# Editing a helical minibinder against a DUF4440 protein

The target was a bacterial DUF4440 domain-containing protein, possibly one domain of a longer chain. Its site lay where the N-terminal helix ran alongside a strand, with nonpolar side chains bordered by mostly acidic ones.

Target sequence: MDVALARALERVADGLAAMAVGNPGPYAACWADSADVTLFGAWGPIEKGHHAVTRTFEWVGSRFSDGELVPRYEVVDVSGDLAYTVGLEQGTVRTDDGEARPMTIRVTHVYRRIEDDWWLVHRHADFPPADQRRG

The 92-residue minibinder faced this site with its second helix, which held every edited position unless noted otherwise.

Starting binder: NKKEIKKTKKKMRKIMKKIMKLAKEIKKLIRELEENDGGDDSKEDQKKIIEIINLRYEIRRYFRRIKRLMGNPELREFFKELFKEFMKEFFQ

Co-folded model of the target and the binder:
């Protein structure tokens, strides 16, 4: 695995951990400063552009407290200057004034290599349906 | 209070045992990658690399739980002892 990509994955893991306790900054810092980044998040609207995306992380972070959120990857794949990850983000979070609840988010992240570093350019996330049985 | 500190030390020791198990699994996966001379970037090698990454994140989560348990100096000193024991065992 590319050392620079591995470092970017670690920054994202640290950013998710910070997000879970109400600090969106480290995760927001993982995103490319570009008009072309996009977010299709588990909460909130679809967003385009670095400003809109990071404002959404500020909103999301304001809803979390006292949590843990950890990625678990199924796929990490690289093609040229593009990489993507597929997996879960799992943990326990408290949203607003509620009790802490387990949370699982299905997540695809897309990265682009820019000047020897890897930056997030897209996130698509959703919640699995309550009933996971097939049929 | 003495009872609560003893209970917390037991919990910290249990968590450190979980961390050791995960760390040994990482060591095993690294050895398997080295023994197979996986220079052909097989899908099997890729899965092992991804699992190592996932296990590292679990270990970091468990260390964060221990940090939250270290509310007083005696517990922080106890953690230093646990971590020294962990390092000695892991690097033998």
């Amino acid at each position: 695995m590319d050392v620079a990509l591995a470092r970017a994955l670690e920054r994202v893991a640290d950013g998710l951990a910070a997000m879970a306790v109400g600090n969106p900054g480290p995760y927001a810092a993982c995103w490319a400063d570009s008009a072309d980044v996009t977010l299709f998040g588990a909460w909130g609207p679809i967003e385009k552009g670095h400003h809109a995306v990071t404002r959404t992380f500020e909103w999301v972070g304001s809803r979390f407290s006292d949590g843990e959120l950890v990625p678990r990857y199924e796929v990490v794949d690289v093609s040229g200057d593009l990489a993507y990850t597929v997996g879960l983000e799992q943990g326990t979070v408290r949203t607003d004034d509620g009790e802490a609840r387990p949370m699982t988010i299905r997540v695809t992240h897309v990265y682009r290599r820019i000047e020897d570093d890897w930056w997030l350019v897209h996130r698509h996330a959703d919640f699995p349906p309550a009933d996971q049985r097939r049929g | 209070n003495k009872k609560e500190i003893k209970k917390t030390k037991k919990k910290m020791r249990k968590i450190m045992k979980k961390i050791m198990k995960l760390a040994k699994e990482i060591k095993k996966l690294i050895r398997e990658l080295e023994e197979n001379d996986g220079g052909d970037d097989s899908k099997e090698d890729q899965k092992k690399i991804i699992e190592i990454i996932n296990l590292r994140y679990e270990i970091r989560r468990y260390f964060r739980r221990i940090k939250r348990l270290m509310g007083n100096p005696e517990l922080r000193e106890f953690f230093k002892e646990l971590f020294k024991e962990f390092m000695k065992e892991f690097f033998q």

All structures and effects described here came from computation, and none was measured experimentally.

## Trial 1: N54H/R61K

N54H/R61K was computed to be strongly unfavorable relative to the starting design. Binder N54 had rested against target R72 and hydrogen-bonded to the backbone of target Y73, while binder R61 lay across target E68 and V70. The variant could not be placed reliably, so its contacts were unknown. Histidine may have been unable to reproduce the amide's hydrogen bond, but the two edits were not separated. The starting design remained the current lead.

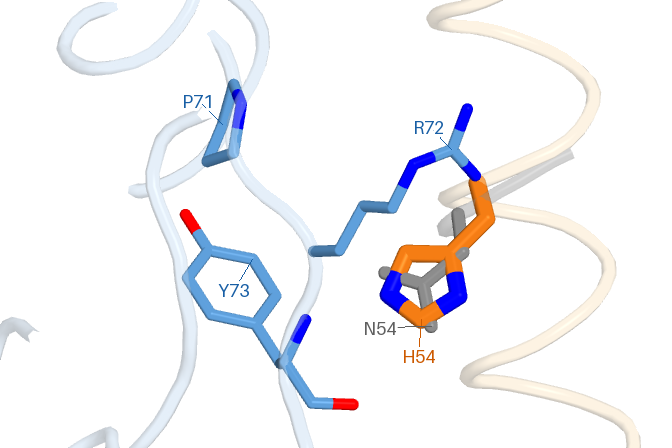
N54H beside target P71, R72 and Y73, with the old side chain in gray, the new one in orange and target residues in blue. In every panel, a dashed line is a polar contact in that particular model; a bond that most other predictions lack is treated as absent in the text.

## Trial 2: I53L/R68K

I53L/R68K was computed to be favorable and became the current lead. Binder I53 had touched target M1 and Y73, whereas leucine kept only Y73. At binder position 68, lysine exchanged arginine's packing and salt bridge with target E68 for a salt bridge to D66 in a target loop, and binder R65 now leaned on E68. Either leucine's shape or the rearranged charge pairing could have helped.

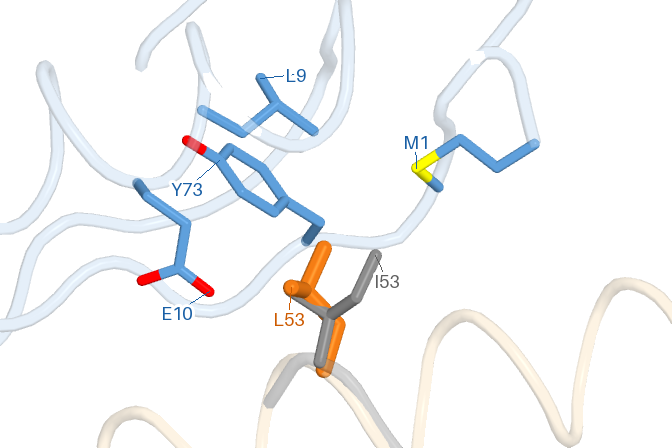
I53L among target M1, L9, E10 and Y73.

## Trial 3: I50A/L53D

The pair I50A/L53D was computed to be highly unfavorable. Binder I50 had covered target Y73, V75 and V76, with binder L53 also against Y73, and no dependable binding arrangement emerged after the edits. Alanine removed much of a nonpolar side chain, and aspartate brought a charge to a greasy surface. Both plausibly undermined this end of the interface.

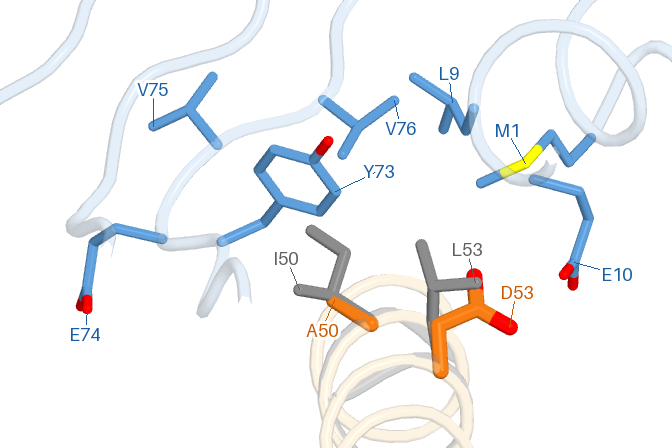
I50A/L53D laid onto the earlier design's pose, with target M1, L9, E10 and Y73 through V76.

## Trial 4: Y57I

Y57I was computed to be favorable and was carried forward. Isoleucine met the same target residues as tyrosine had: A13, P71 and Y73. Elsewhere, binder L53 reached target L9 and binder R64 paired with target D14. Salt bridges from binder R60 to target E10 and binder K68 to target D66 disappeared, as did binder R65's contact with target E68. A smaller aliphatic side chain may have let the binder settle more comfortably between the target's helix and strand.

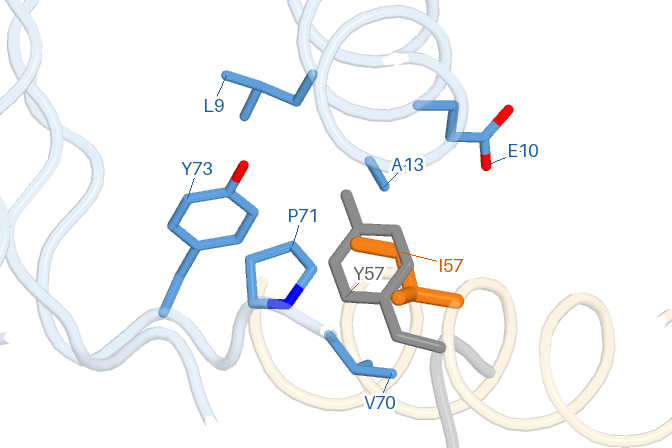
Y57I with target L9, E10, A13, V70, P71 and Y73.

## Trial 5: K68R/F83K

Together, K68R/F83K were computed to be neutral, leaving the current lead in place. Binder K68 had only grazed target V21, D66 and G67, while arginine formed a salt bridge with target E68. Position 83, in the binder's third helix, had no lasting target contact as either residue. The new bridge brought no evident benefit, perhaps because water competes well for exposed charges.

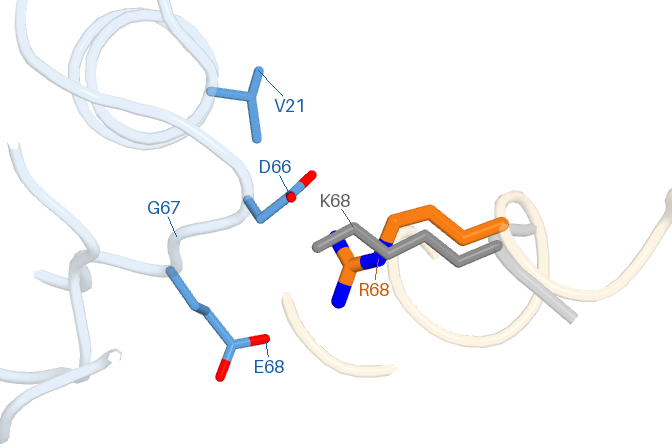
K68R near target V21, D66, G67 and E68.

## Trial 6: N54S

The single edit N54S was computed to be strongly unfavorable. Asparagine had lain against target R72 and hydrogen-bonded to the Y73 backbone, but serine made no consistent contact. Binder E51 also lost its salt bridge to target R72, and binder I57 lost target Y73. Serine was probably too short to reach the strand, and the wider losses suggested that N54 held its neighbors in register.

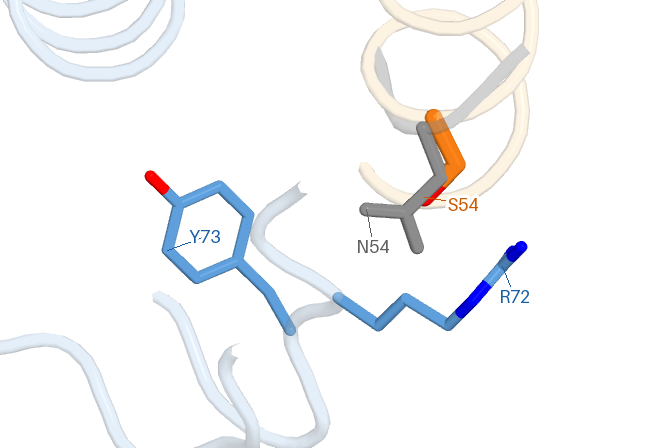
N54S next to target R72 and Y73.

## Trial 7: E51Y/N54F

For E51Y/N54F, the computed effect was very unfavorable. Binder E51 had paired with target R72, and binder N54 had bonded to the target's Y73 backbone. With aromatic rings at both positions, the model found no convincing placement. Tyrosine lacks glutamate's charge and phenylalanine's side chain cannot replace the amide's hydrogen bond, so both polar links to the strand were presumably gone.

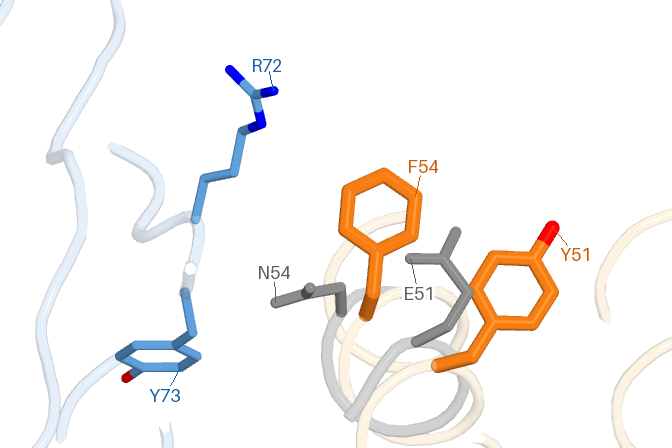
E51Y/N54F with target R72 and Y73.

## Trial 8: E51D/L53F

E51D/L53F was computed to be unfavorable. The shorter acid at binder position 51 no longer reached target R72. Phenylalanine at 53 kept target L9 and Y73 but traded M1 for E10. Although binder R65 gained contact with target E68, binder I57 left target Y73, and binder R61 and R64 lost their bridges to target E68 and D14. The bulky ring may have shifted the helix, though the shortened acid could also have been responsible.

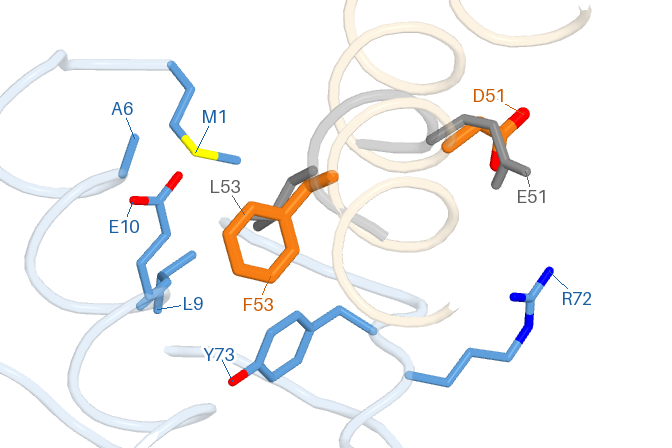
E51D/L53F among target M1, A6, L9, E10, R72 and Y73.

## Trial 9: I50L/R60Q

The effect of I50L/R60Q was computed to be neutral, and neither edit was kept. Leucine at binder position 50 retained target Y73 and V76 while exchanging V75 for E74, and binder I49 lost target M1. Glutamine at 60 gave up the salt bridge to target D14 and merely brushed the target helix. Unless the edits offset each other, that bridge was dispensable and leucine was an adequate substitute.

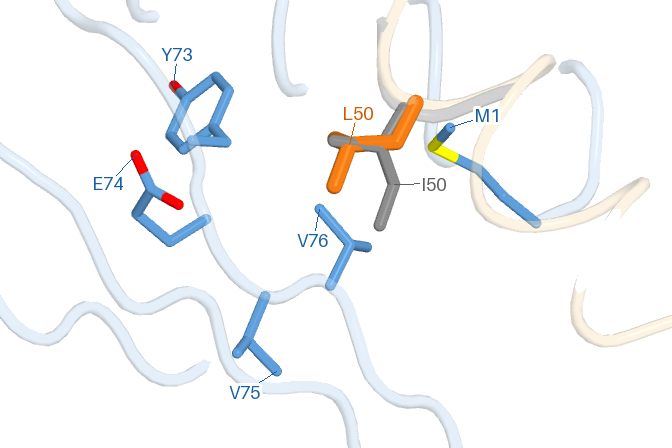
I50L with target M1, Y73, E74, V75 and V76.

## Trial 10: R61D/R64D

R61D/R64D was computed to be unfavorable. Binder R61 had bridged to target E68, and its replacement kept contact with target V70 but put a negative charge near that glutamate. Binder R64 had paired with target D14 and touched A17, whereas aspartate held neither. New packing and a salt bridge between binder R60 and target E10 did not compensate. Repulsion from this acidic part of the target was a likely cause.

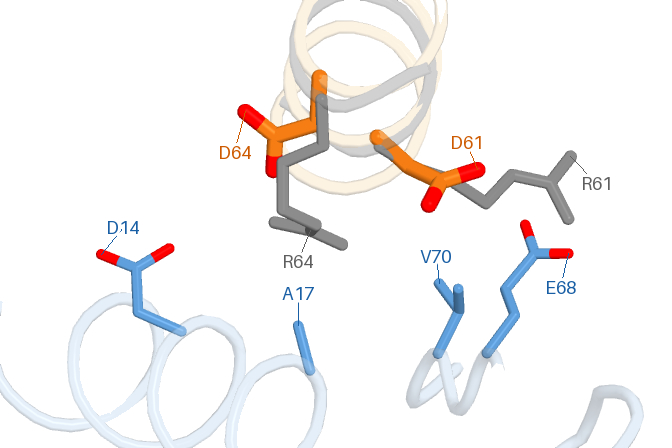
R61D/R64D facing target D14, A17, E68 and V70.

## Trial 11: I57L

Computed to be neutral, I57L did not displace the current lead. Leucine still met target A13 and Y73 but touched E10 in place of P71, and binder L53 lost target M1. This central position appeared to accept either branching pattern in a medium-sized aliphatic side chain.

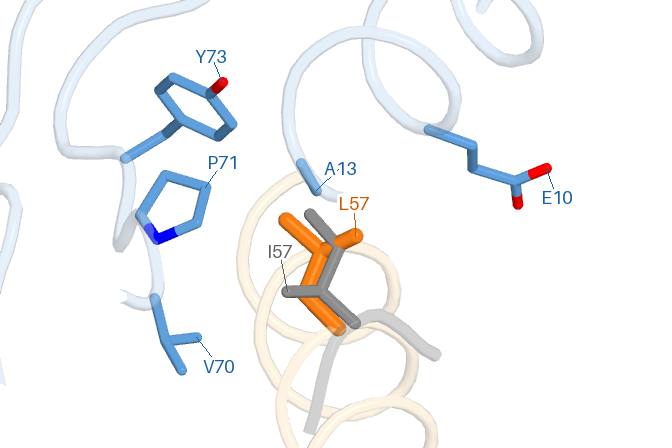
I57L amid target E10, A13, V70, P71 and Y73.

## Trial 12: N54W/R61L

N54W/R61L was computed to be highly unfavorable. The current lead had used N54 to bond to the target's Y73 backbone and R61 to engage target E68 and V70, while the variant yielded no trustworthy complex. Given the result for N54S, replacing the small amide with tryptophan was the likelier cause, although leucine's share was unknown.

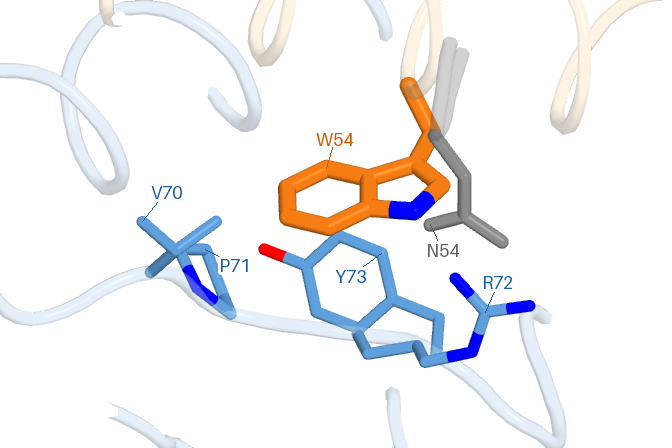
N54W alongside target V70, P71, R72 and Y73.

## Trial 13: E51L/L53D

With E51L/L53D, the computed outcome was strongly unfavorable. Binder E51 had paired with target R72, and binder L53 had nestled among target M1, L9 and Y73. The variant's position was too uncertain to assign contacts. Leucine could not form the salt bridge, and burying aspartate among nonpolar groups would be costly. Both variants containing L53D fared badly, but each carried another edit.

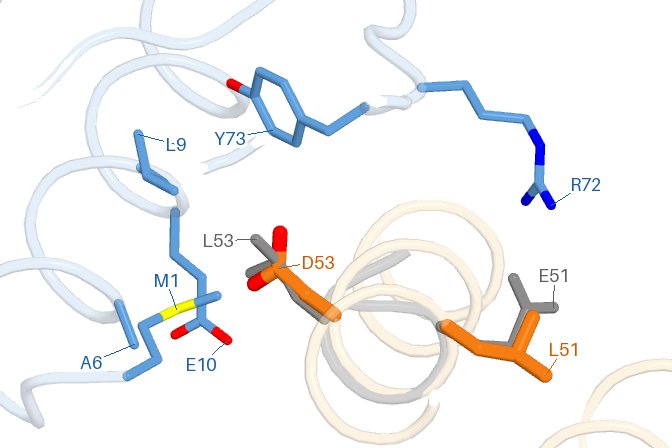
E51L/L53D superimposed on the earlier design's pose, with target M1, A6, L9, E10, R72 and Y73.

## Trial 14: K68R

On its own, K68R was computed to be neutral and was not retained. Arginine again replaced lysine's glancing contacts with target V21, D66 and G67 by a salt bridge to target E68. This agreed with trial 5: an extra charge pair at the rim did not necessarily improve predicted binding.

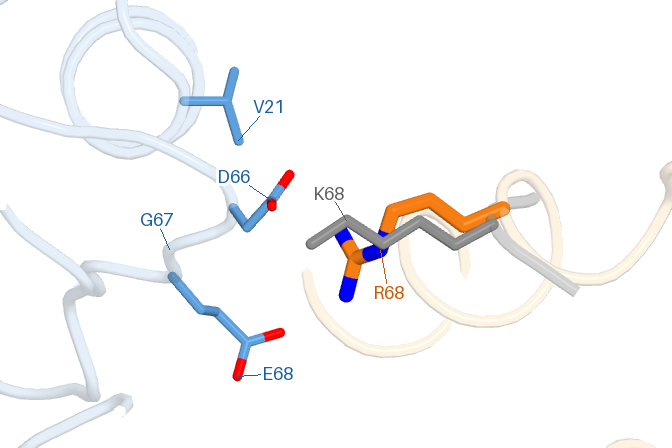
K68R with target V21, D66, G67 and E68.

## Trial 15: L53V/E58D

L53V/E58D was computed to make essentially no difference, so the current lead stood. Valine preserved leucine's contacts with target M1, L9 and Y73, and either acid at binder position 58 only skimmed target V70. Binder N54 and R56 gained packing against target Y73 and E10, respectively, while binder R61 lost its bridge to target E68. A smaller aliphatic residue thus seemed sufficient at 53.

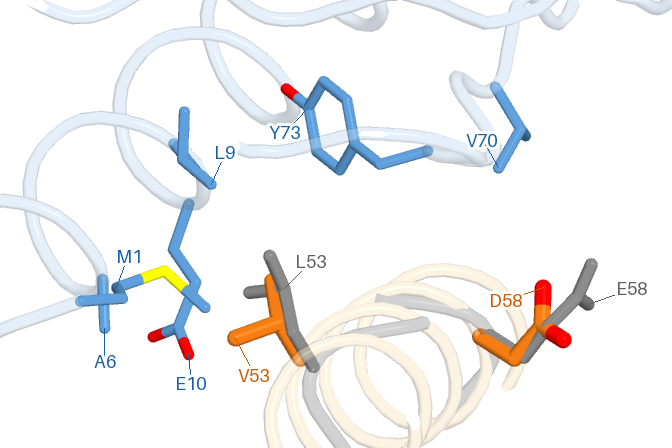
L53V/E58D near target M1, A6, L9, E10, V70 and Y73.

## Trial 16: R60K/R61A

R60K/R61A was computed to be favorable and gave a new current lead. Lysine at binder position 60 maintained the bridge to target D14, while alanine at 61 kept target V70 and relinquished E68. Binder K68 now paired with target D66 and hydrogen-bonded to the G67 backbone, and binder N54 added packing against target Y73. Binder I50 lost target V75, and binder R64 lost its D14 bridge. Trimming the arginines may have eased the approach to the target loop, but neither edit was tested alone.

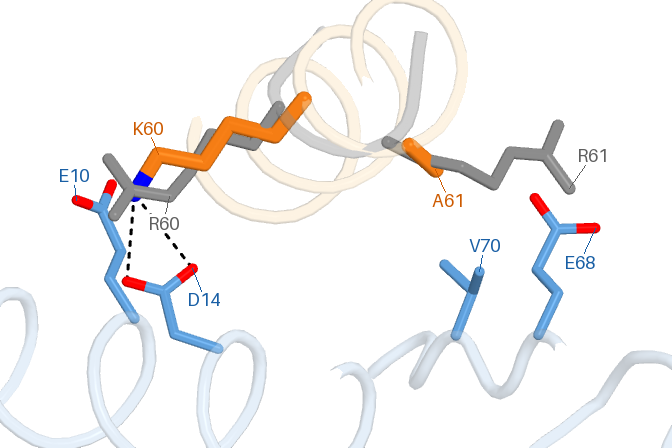
R60K/R61A opposite target E10, D14, E68 and V70.

## Trial 17: N72S/E77A

The combination N72S/E77A was computed to be neutral and was not carried forward. Binder N72 sat in a loop and binder E77 in the third helix. Neither position engaged the target consistently before or after, which fitted the lack of change.

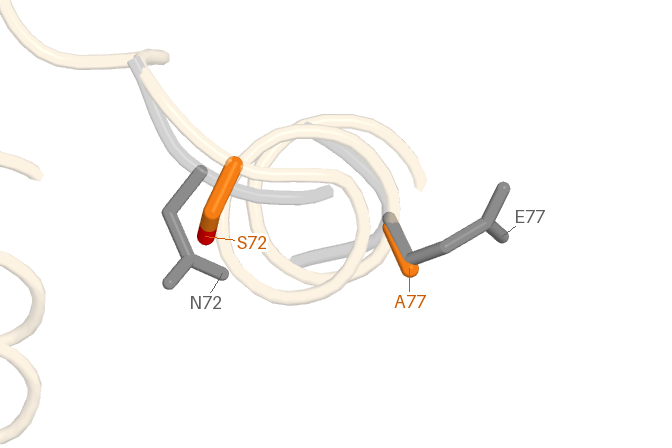
N72S/E77A on the binder, with no target residue close enough to be drawn.

## Trial 18: I50M/A61P

I50M/A61P was computed to be unfavorable. Methionine at binder position 50 added target E74 and V75 to Y73 and V76, proline at 61 still touched target V70, and binder K60 gained a bridge to target E10. Farther along, however, binder R64 lost target A17 and binder K68 lost its links to target D66 and G67. Proline lacks the backbone NH used in helical hydrogen bonding, so a distorted helix could explain those losses, though methionine's role was not isolated.

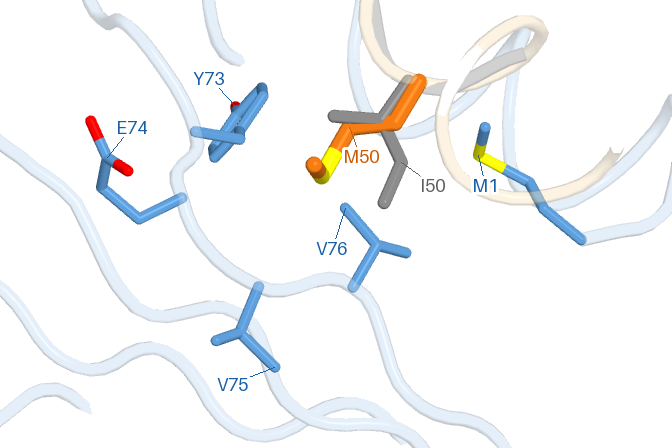
I50M beside target M1, Y73, E74, V75 and V76.

## The best design and what this target wants

The best design came from trial 16 and carried I53L/Y57I/R60K/R61A/R68K. It was computed to be far more favorable than the start, with a confidently predicted interface.

Final binder: NKKEIKKTKKKMRKIMKKIMKLAKEIKKLIRELEENDGGDDSKEDQKKIIEILNLRIEIKAYFRRIKKLMGNPELREFFKELFKEFMKEFFQ

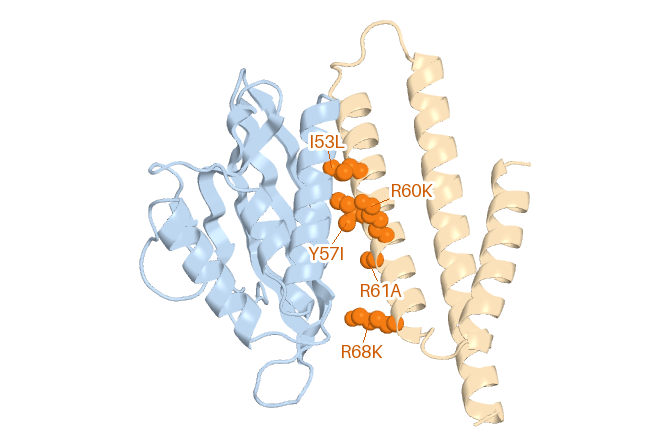
The whole final complex, with the target in pale blue, the binder in pale orange and side chains that differ from the start as orange spheres.

The predictions favored an aliphatic core around target Y73: isoleucine or leucine at binder positions 50 and 57, and leucine or valine at 53. Replacing tyrosine with isoleucine at 57 was the only gain traced to a single edit. Beside this core, they favored binder N54 for its hydrogen bond to the target backbone, since every variant that replaced it fared much worse. Binder E51, paired with target R72, also looked worth keeping, though it was never edited alone.

Along the acidic rim, the preferred design set binder R56, K60, R65 and K68 against target E10, D14, E68 and D66, respectively, with a small alanine at 61 over target V70. Individual bridges there seemed negotiable. The predictions argued most clearly against replacing N54 and, from paired edits, against aspartate or a bulky ring at 53, acids at 61 and 64, and proline within the binding helix.